An arginine surrounded by acidic and nonpolar side chains marks a mostly helical site on 7,8-dihydroneopterin aldolase, a folate pathway enzyme, here from Gammaproteobacteria. The binder is a nanobody, and each chain is numbered sequentially, without an antibody scheme. All structures and changes in binding are computed, not measured.

Target: MDCVFIEGLEVEAIIGVLDWERTVEQRLLVDLDLGWDNRRPATSGALEDALDYAAVAGVARDCLREGRFHLLETAAEELASVLNERFGVTYRRIVLRKPGAVPGTKSVGVTIVRGGEA

Starting nanobody: QVQLVESGGGLVQPGGSLRLSCAASGFTLRYYDMYWVRQAPGKGPEWLSHMKFFSDKSKYTDSVKGRFTISRDNAKNTLYLQMNSLKPDDTAVYYCVASRGGGTPLDYWGQGTQVTVSS

Computed backbone of the complex, before any changes:
Amino acid sequence: MDCVFIEGLEVEAIIGVLDWERTVEQRLLVDLDLGWDNRRPATSGALEDALDYAAVAGVARDCLREGRFHLLETAAEELASVLNERFGVTYRRIVLRKPGAVPGTKSVGVTIVRGGEA
Amino acid sequence: QVQLVESGGGLVQPGGSLRLSCAASGFTLRYYDMYWVRQAPGKGPEWLSHMKFFSDKSKYTDSVKGRFTISRDNAKNTLYLQMNSLKPDDTAVYYCVASRGGGTPLDYWGQGTQVTVSS
């Protein structure tokens, strides 16, 4: 499946349920793999046929920054929904990581996949 | 299909108040930057206020700051504009606008609702 991807997007966001988490921004790392038929813009040469990955990154950053989510699961689900609605992407693989959030780990996080066809 | 429908306009005396509503269908309102825009007869559009998607923060142009309040009810998929201390200069057609942003900037516009402020 053709994809457009974003790797390692850093976002400072309010995330988590603990009292201190509601007032202190934490660094999130975001990876996105978004299904897109890249043959169409390659053939047409039309910018509007391409998935604008700069715009996608901006929307993803703003969603996580403005959403002030309690759970990574909720953040990932809301991000998947807004990407589908605003960009028309069906297949979405989203990885959200909290580097160093649990002692002794490099990171903890969630992976979701939406719109995958059987 | 995407639709924005404004309501709540009408005739009001100077100093009065109105509350405009904008019902959205076919899309999720909080995923878009939402605006109120007005157009008085013979004038260009004036972008009055907006709320950035997901955010509860709002911004206003100087002409309405302190008098108008934009708000959003995500459960009802509806945008509001509370208009207080209305002046004859506020007479215009008021539009609700959803910005799609993100490199394919197609704005969705409502049909507009007339507000007339007159003695």

At the start, the nanobody's CDR1 loop meets target Glu78, Ser81, Val82, Glu85 and Arg86. CDR2 lies mainly along target Val59 to Glu66, and CDR3 makes a backbone hydrogen bond to Arg86. Each mutant is made from the running best and compared with it.

## D33S and F54Y

This mutant is a poorer predicted binder. Binder Asp33 has no steady contact to begin with, while Phe54 rests against target Cys63, Glu66, Glu78 and Val82. An added hydroxyl may suit that patch badly, but the mutant has no reliable pose and the two effects cannot be separated.

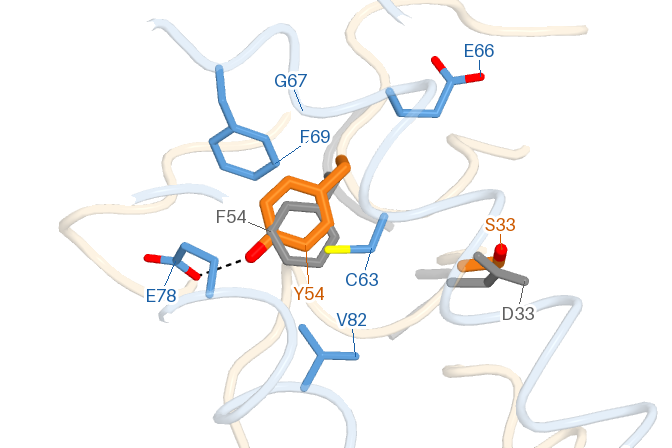
D33S and F54Y near target Cys63, Glu66 and Val82, with old side chains gray, new ones orange and target residues blue. Here and below, any dashes link polar atoms that lie close in one sampled model; a bond that most other predictions lack is treated as absent in the text.

## Y31S

Y31S is expected to hurt badly. The CDR1 tyrosine lies across target Ser81, Val82 and Glu85, and hydrogen-bonds to Glu78 and, through its backbone, Arg86. Serine is probably too small to cover that surface, and the mutant cannot be placed with confidence.

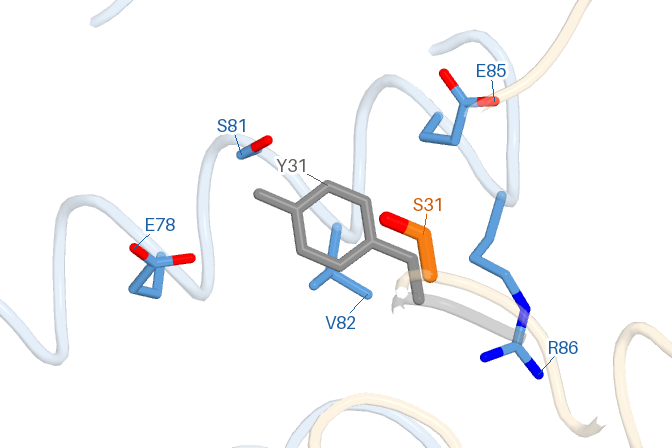
Y31S beside target Ser81, Val82 and Glu85.

## Y31W and Y32F

Together these give a much poorer predicted binder, with no dependable pose. Binder Tyr32 leans on target Glu85 and Arg86 and hydrogen-bonds to the former. Both positions stay aromatic, but both lose a hydroxyl, and tryptophan may be too bulky at 31.

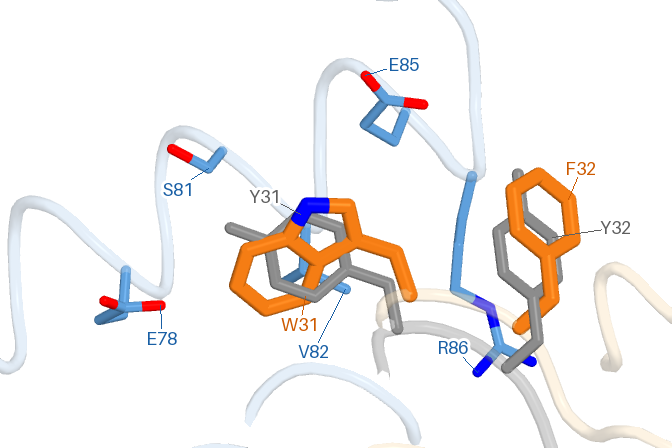
Y31W and Y32F with target Glu78, Glu85 and Arg86.

## F27R

F27R leaves predicted binding about the same and is not kept. The CDR1 phenylalanine only grazes target Glu85, whereas arginine forms a salt bridge with it. Binder Asp33 and Phe53 also gain contacts, but Thr28 loses its hydrogen bonds to Glu85 and Tyr32 leaves Arg86, so the changes may cancel.

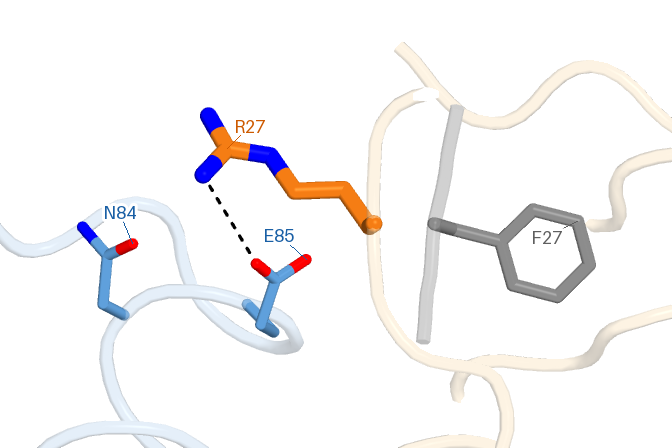
F27R next to target Asn84 and Glu85.

## Y31H and Y32K

The pair is expected to hurt severely. Lysine could in principle pair with target Glu85, yet no trustworthy pose emerges. Losing both tyrosine rings from that helix probably costs more than a complementary charge can return.

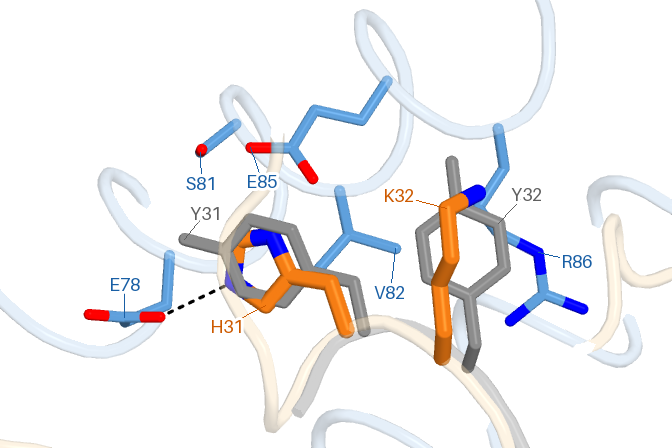
Y31H and Y32K near target Val82, Glu85 and Arg86.

## Y31R and L106P

This mutant is a far poorer predicted binder, and its placement is uncertain. A flexible, charged chain replaces the ring on target Ser81, Val82 and Glu85. Binder Leu106 has no steady contact, though proline there could reshape CDR3.

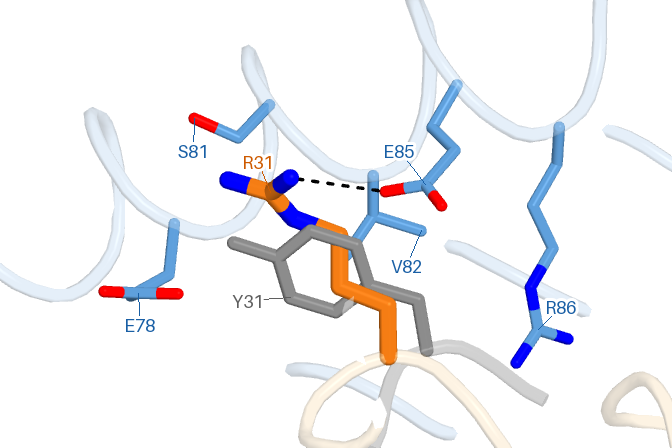
Y31R with target Glu78, Val82 and Glu85.

## Y32F

Y32F alone is expected to help, and the mutant becomes the running best. The ring stays against target Glu85 and Arg86 but gives up its hydrogen bond. Binder Asp33 gains a salt bridge to Arg86, and Phe53 reaches target Val82 and Arg86, while binder Lys52 loses its packing on Asp62. Removing the hydroxyl may let the loops settle differently. The result also points to Y31W as the liability in the earlier pair.

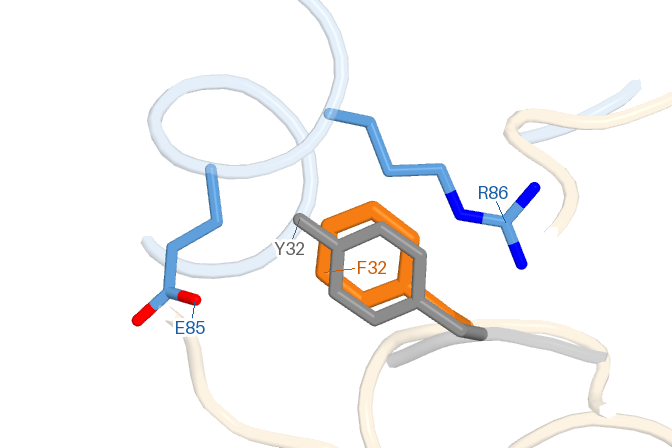
Y32F beside target Glu85 and Arg86.

## Y31A and R100Y

These substitutions make a much poorer predicted binder. Alanine removes the ring covering target Ser81, Val82 and Glu85, and tyrosine replaces a CDR3 arginine that hydrogen-bonds with target Arg86. The mutant has no reliable pose, and either loss could contribute.

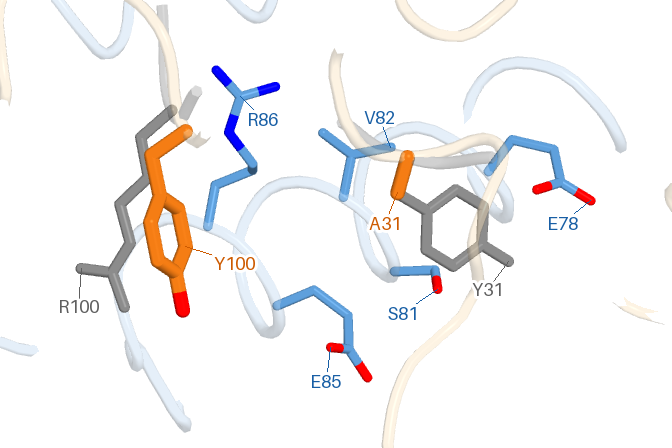
Y31A and R100Y near target Val82, Glu85 and Arg86.

## F32Y and K52D

Combining F32Y with K52D is expected to hurt greatly. The first undoes the previous gain, and the second reverses the charge of a CDR2 lysine that pairs with target Asp62 and touches Glu66. Repulsion from those acids is plausible, though no convincing pose is available to show it.

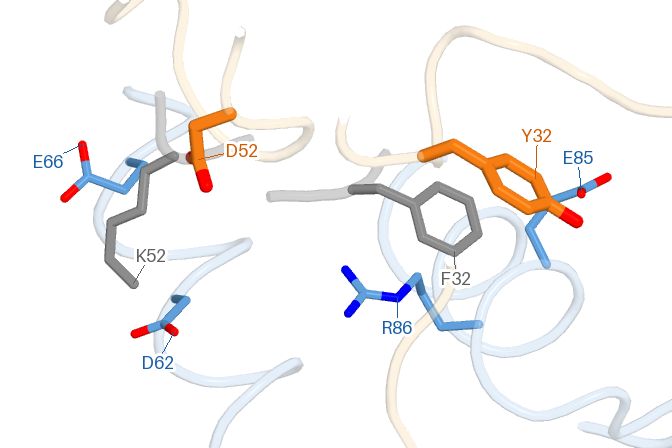
F32Y and K52D with target Asp62, Glu66, Glu85 and Arg86.

## G101T

G101T makes little predicted difference and is set aside. The CDR3 glycine just brushes target Arg86, while threonine rests on target Phe87. Binder Phe53 loses contact with Arg86, perhaps offsetting that gain.

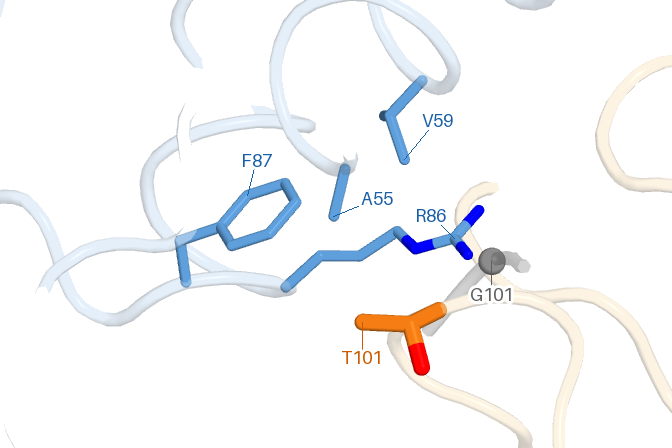
G101T near target Arg86 and Phe87.

## F54W

The F54W mutant is a far poorer predicted binder. In the running best, this CDR2 ring sits among target Cys63, Glu66, Gly67, Phe69 and Val82. Tryptophan trades Cys63 for Glu78, and binder Lys52 loses its salt bridge to Asp62, suggesting that the larger ring displaces the loop.

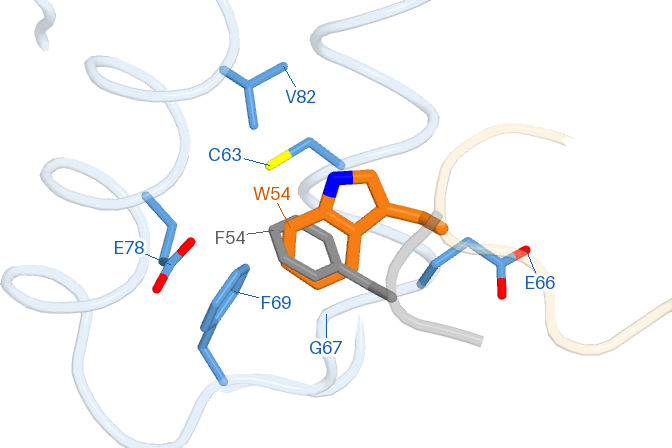
F54W among target Cys63, Phe69, Glu78 and Val82.

## S55K

S55K is expected to hurt a great deal. The CDR2 serine makes only slight contact with target Glu66, whereas lysine lies against it and forms a salt bridge. Binder Phe53 comes away from target Asp62, but the contacts do not explain so large a loss.

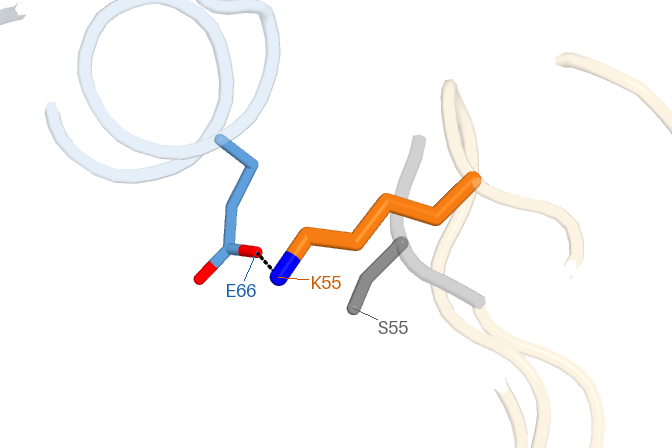
S55K beside target Glu66.

## F54R and S99Q

A much poorer predicted binder results from this pair. Binder Arg54 pairs with target Glu78 and hydrogen-bonds to the Gly67 backbone, but gives up the ring's contacts with Cys63, Glu66 and Val82. In CDR3, Gln99 gains a backbone hydrogen bond to target Arg86. The new polar bonds apparently cannot replace the lost nonpolar packing, although neither substitution is isolated.

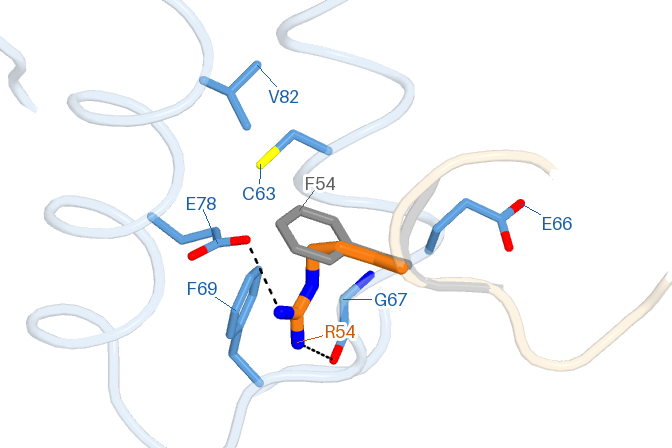
F54R with target Cys63, Gly67, Glu78 and Val82.

## Y31F and F54Y

These two substitutions are expected to hurt. Binder Phe31 preserves the tyrosine's contacts, while Tyr54 hydrogen-bonds to target Glu78 and leaves Glu66, Gly67 and Phe69. That shift makes position 54 a suspect, but a cost from Y31F remains possible.

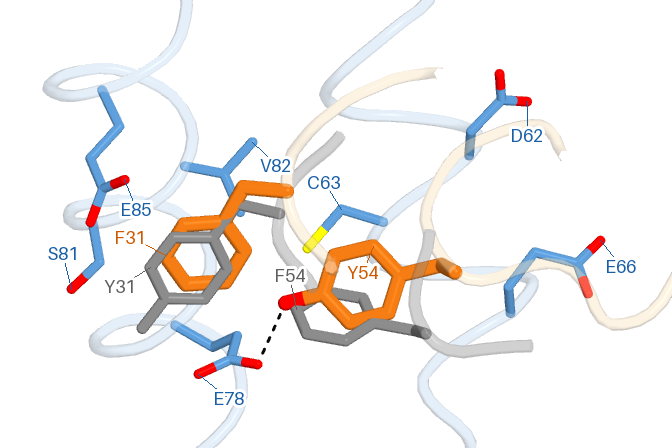
Y31F and F54Y near target Cys63, Glu78 and Val82.

## S99L

With S99L, predicted binding is essentially unchanged, and the running best stands. Serine and leucine both merely skim target Arg86, so the extra nonpolar bulk in CDR3 seems to find little to cover.

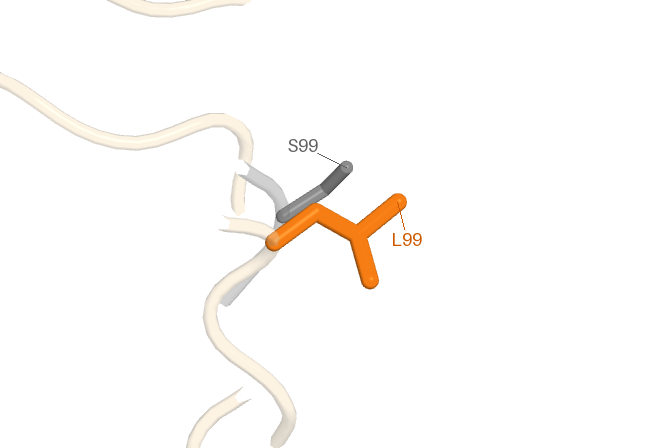
S99L, with no target residue close enough to draw.

## F53W

F53W gives a poorer predicted binder. The CDR2 phenylalanine spans target Val59, Asp62, Cys63, Val82 and Arg86, of which tryptophan retains only Cys63 and Val82. Binder Lys52 also loses its salt bridge, and Phe54 its contact with Val82, as if the larger ring crowds its neighbours out of place.

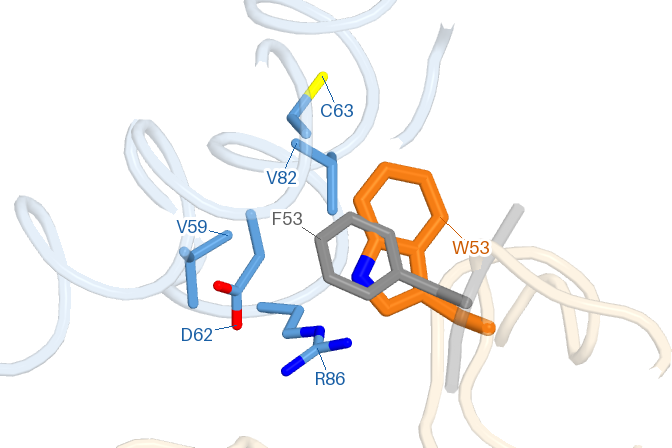
F53W among target Val59, Asp62, Cys63 and Val82.

## R30N and G103Y

This mutant is a better predicted binder, and both substitutions are kept. In CDR1, Asn30 gives up the arginine's salt bridge to target Glu78. In CDR3, where glycine has no steady contact, Tyr103 settles onto target Leu47, Ala50, Leu51 and Asp52. Covering this new patch is the likelier source of the gain, but neither substitution is tested alone.

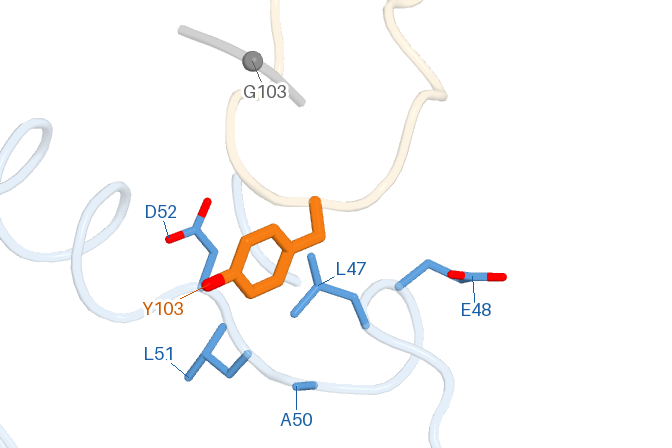
G103Y near target Leu47, Ala50, Leu51 and Asp52, with the old binder laid onto the new pose.

## The final design

The overall best carries R30N, Y32F and G103Y. It is a far better predicted binder than the start, with moderate confidence in the modelled interface.

Final nanobody: QVQLVESGGGLVQPGGSLRLSCAASGFTLNYFDMYWVRQAPGKGPEWLSHMKFFSDKSKYTDSVKGRFTISRDNAKNTLYLQMNSLKPDDTAVYYCVASRGGYTPLDYWGQGTQVTVSS

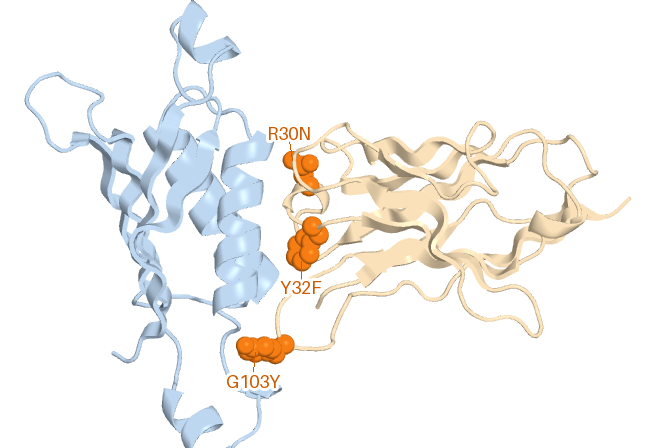
The final complex, with the target pale blue, the binder pale orange and side chains that differ from the start as orange spheres.

## What the target wants

The predictions favor aromatic rings of the right size, bordered by complementary charges. In the binder's CDR1, that means tyrosine at 31 and phenylalanine at 32 against the target helix from Ser81 to Arg86, with Thr28 bonding to Glu85 and Asp33 pairing with Arg86. In CDR2, they favor phenylalanines at 53 and 54 around target Cys63, lysine at 52 opposite target Asp62, and a small serine at 55. In CDR3, Arg100 holds its backbone bond to Arg86, and Tyr103, favored together with Asn30, extends the interface toward target Leu47 and Leu51.

They disfavor tryptophan at binder positions 53 and 54 and lysine at 55. Every mutant that replaces Tyr31 or Phe54 is also a poorer predicted binder, as is the one with an acid at 52, though many carry a second substitution. Despite the site's many acids, a new salt bridge is not expected to help when it comes at the expense of existing packing.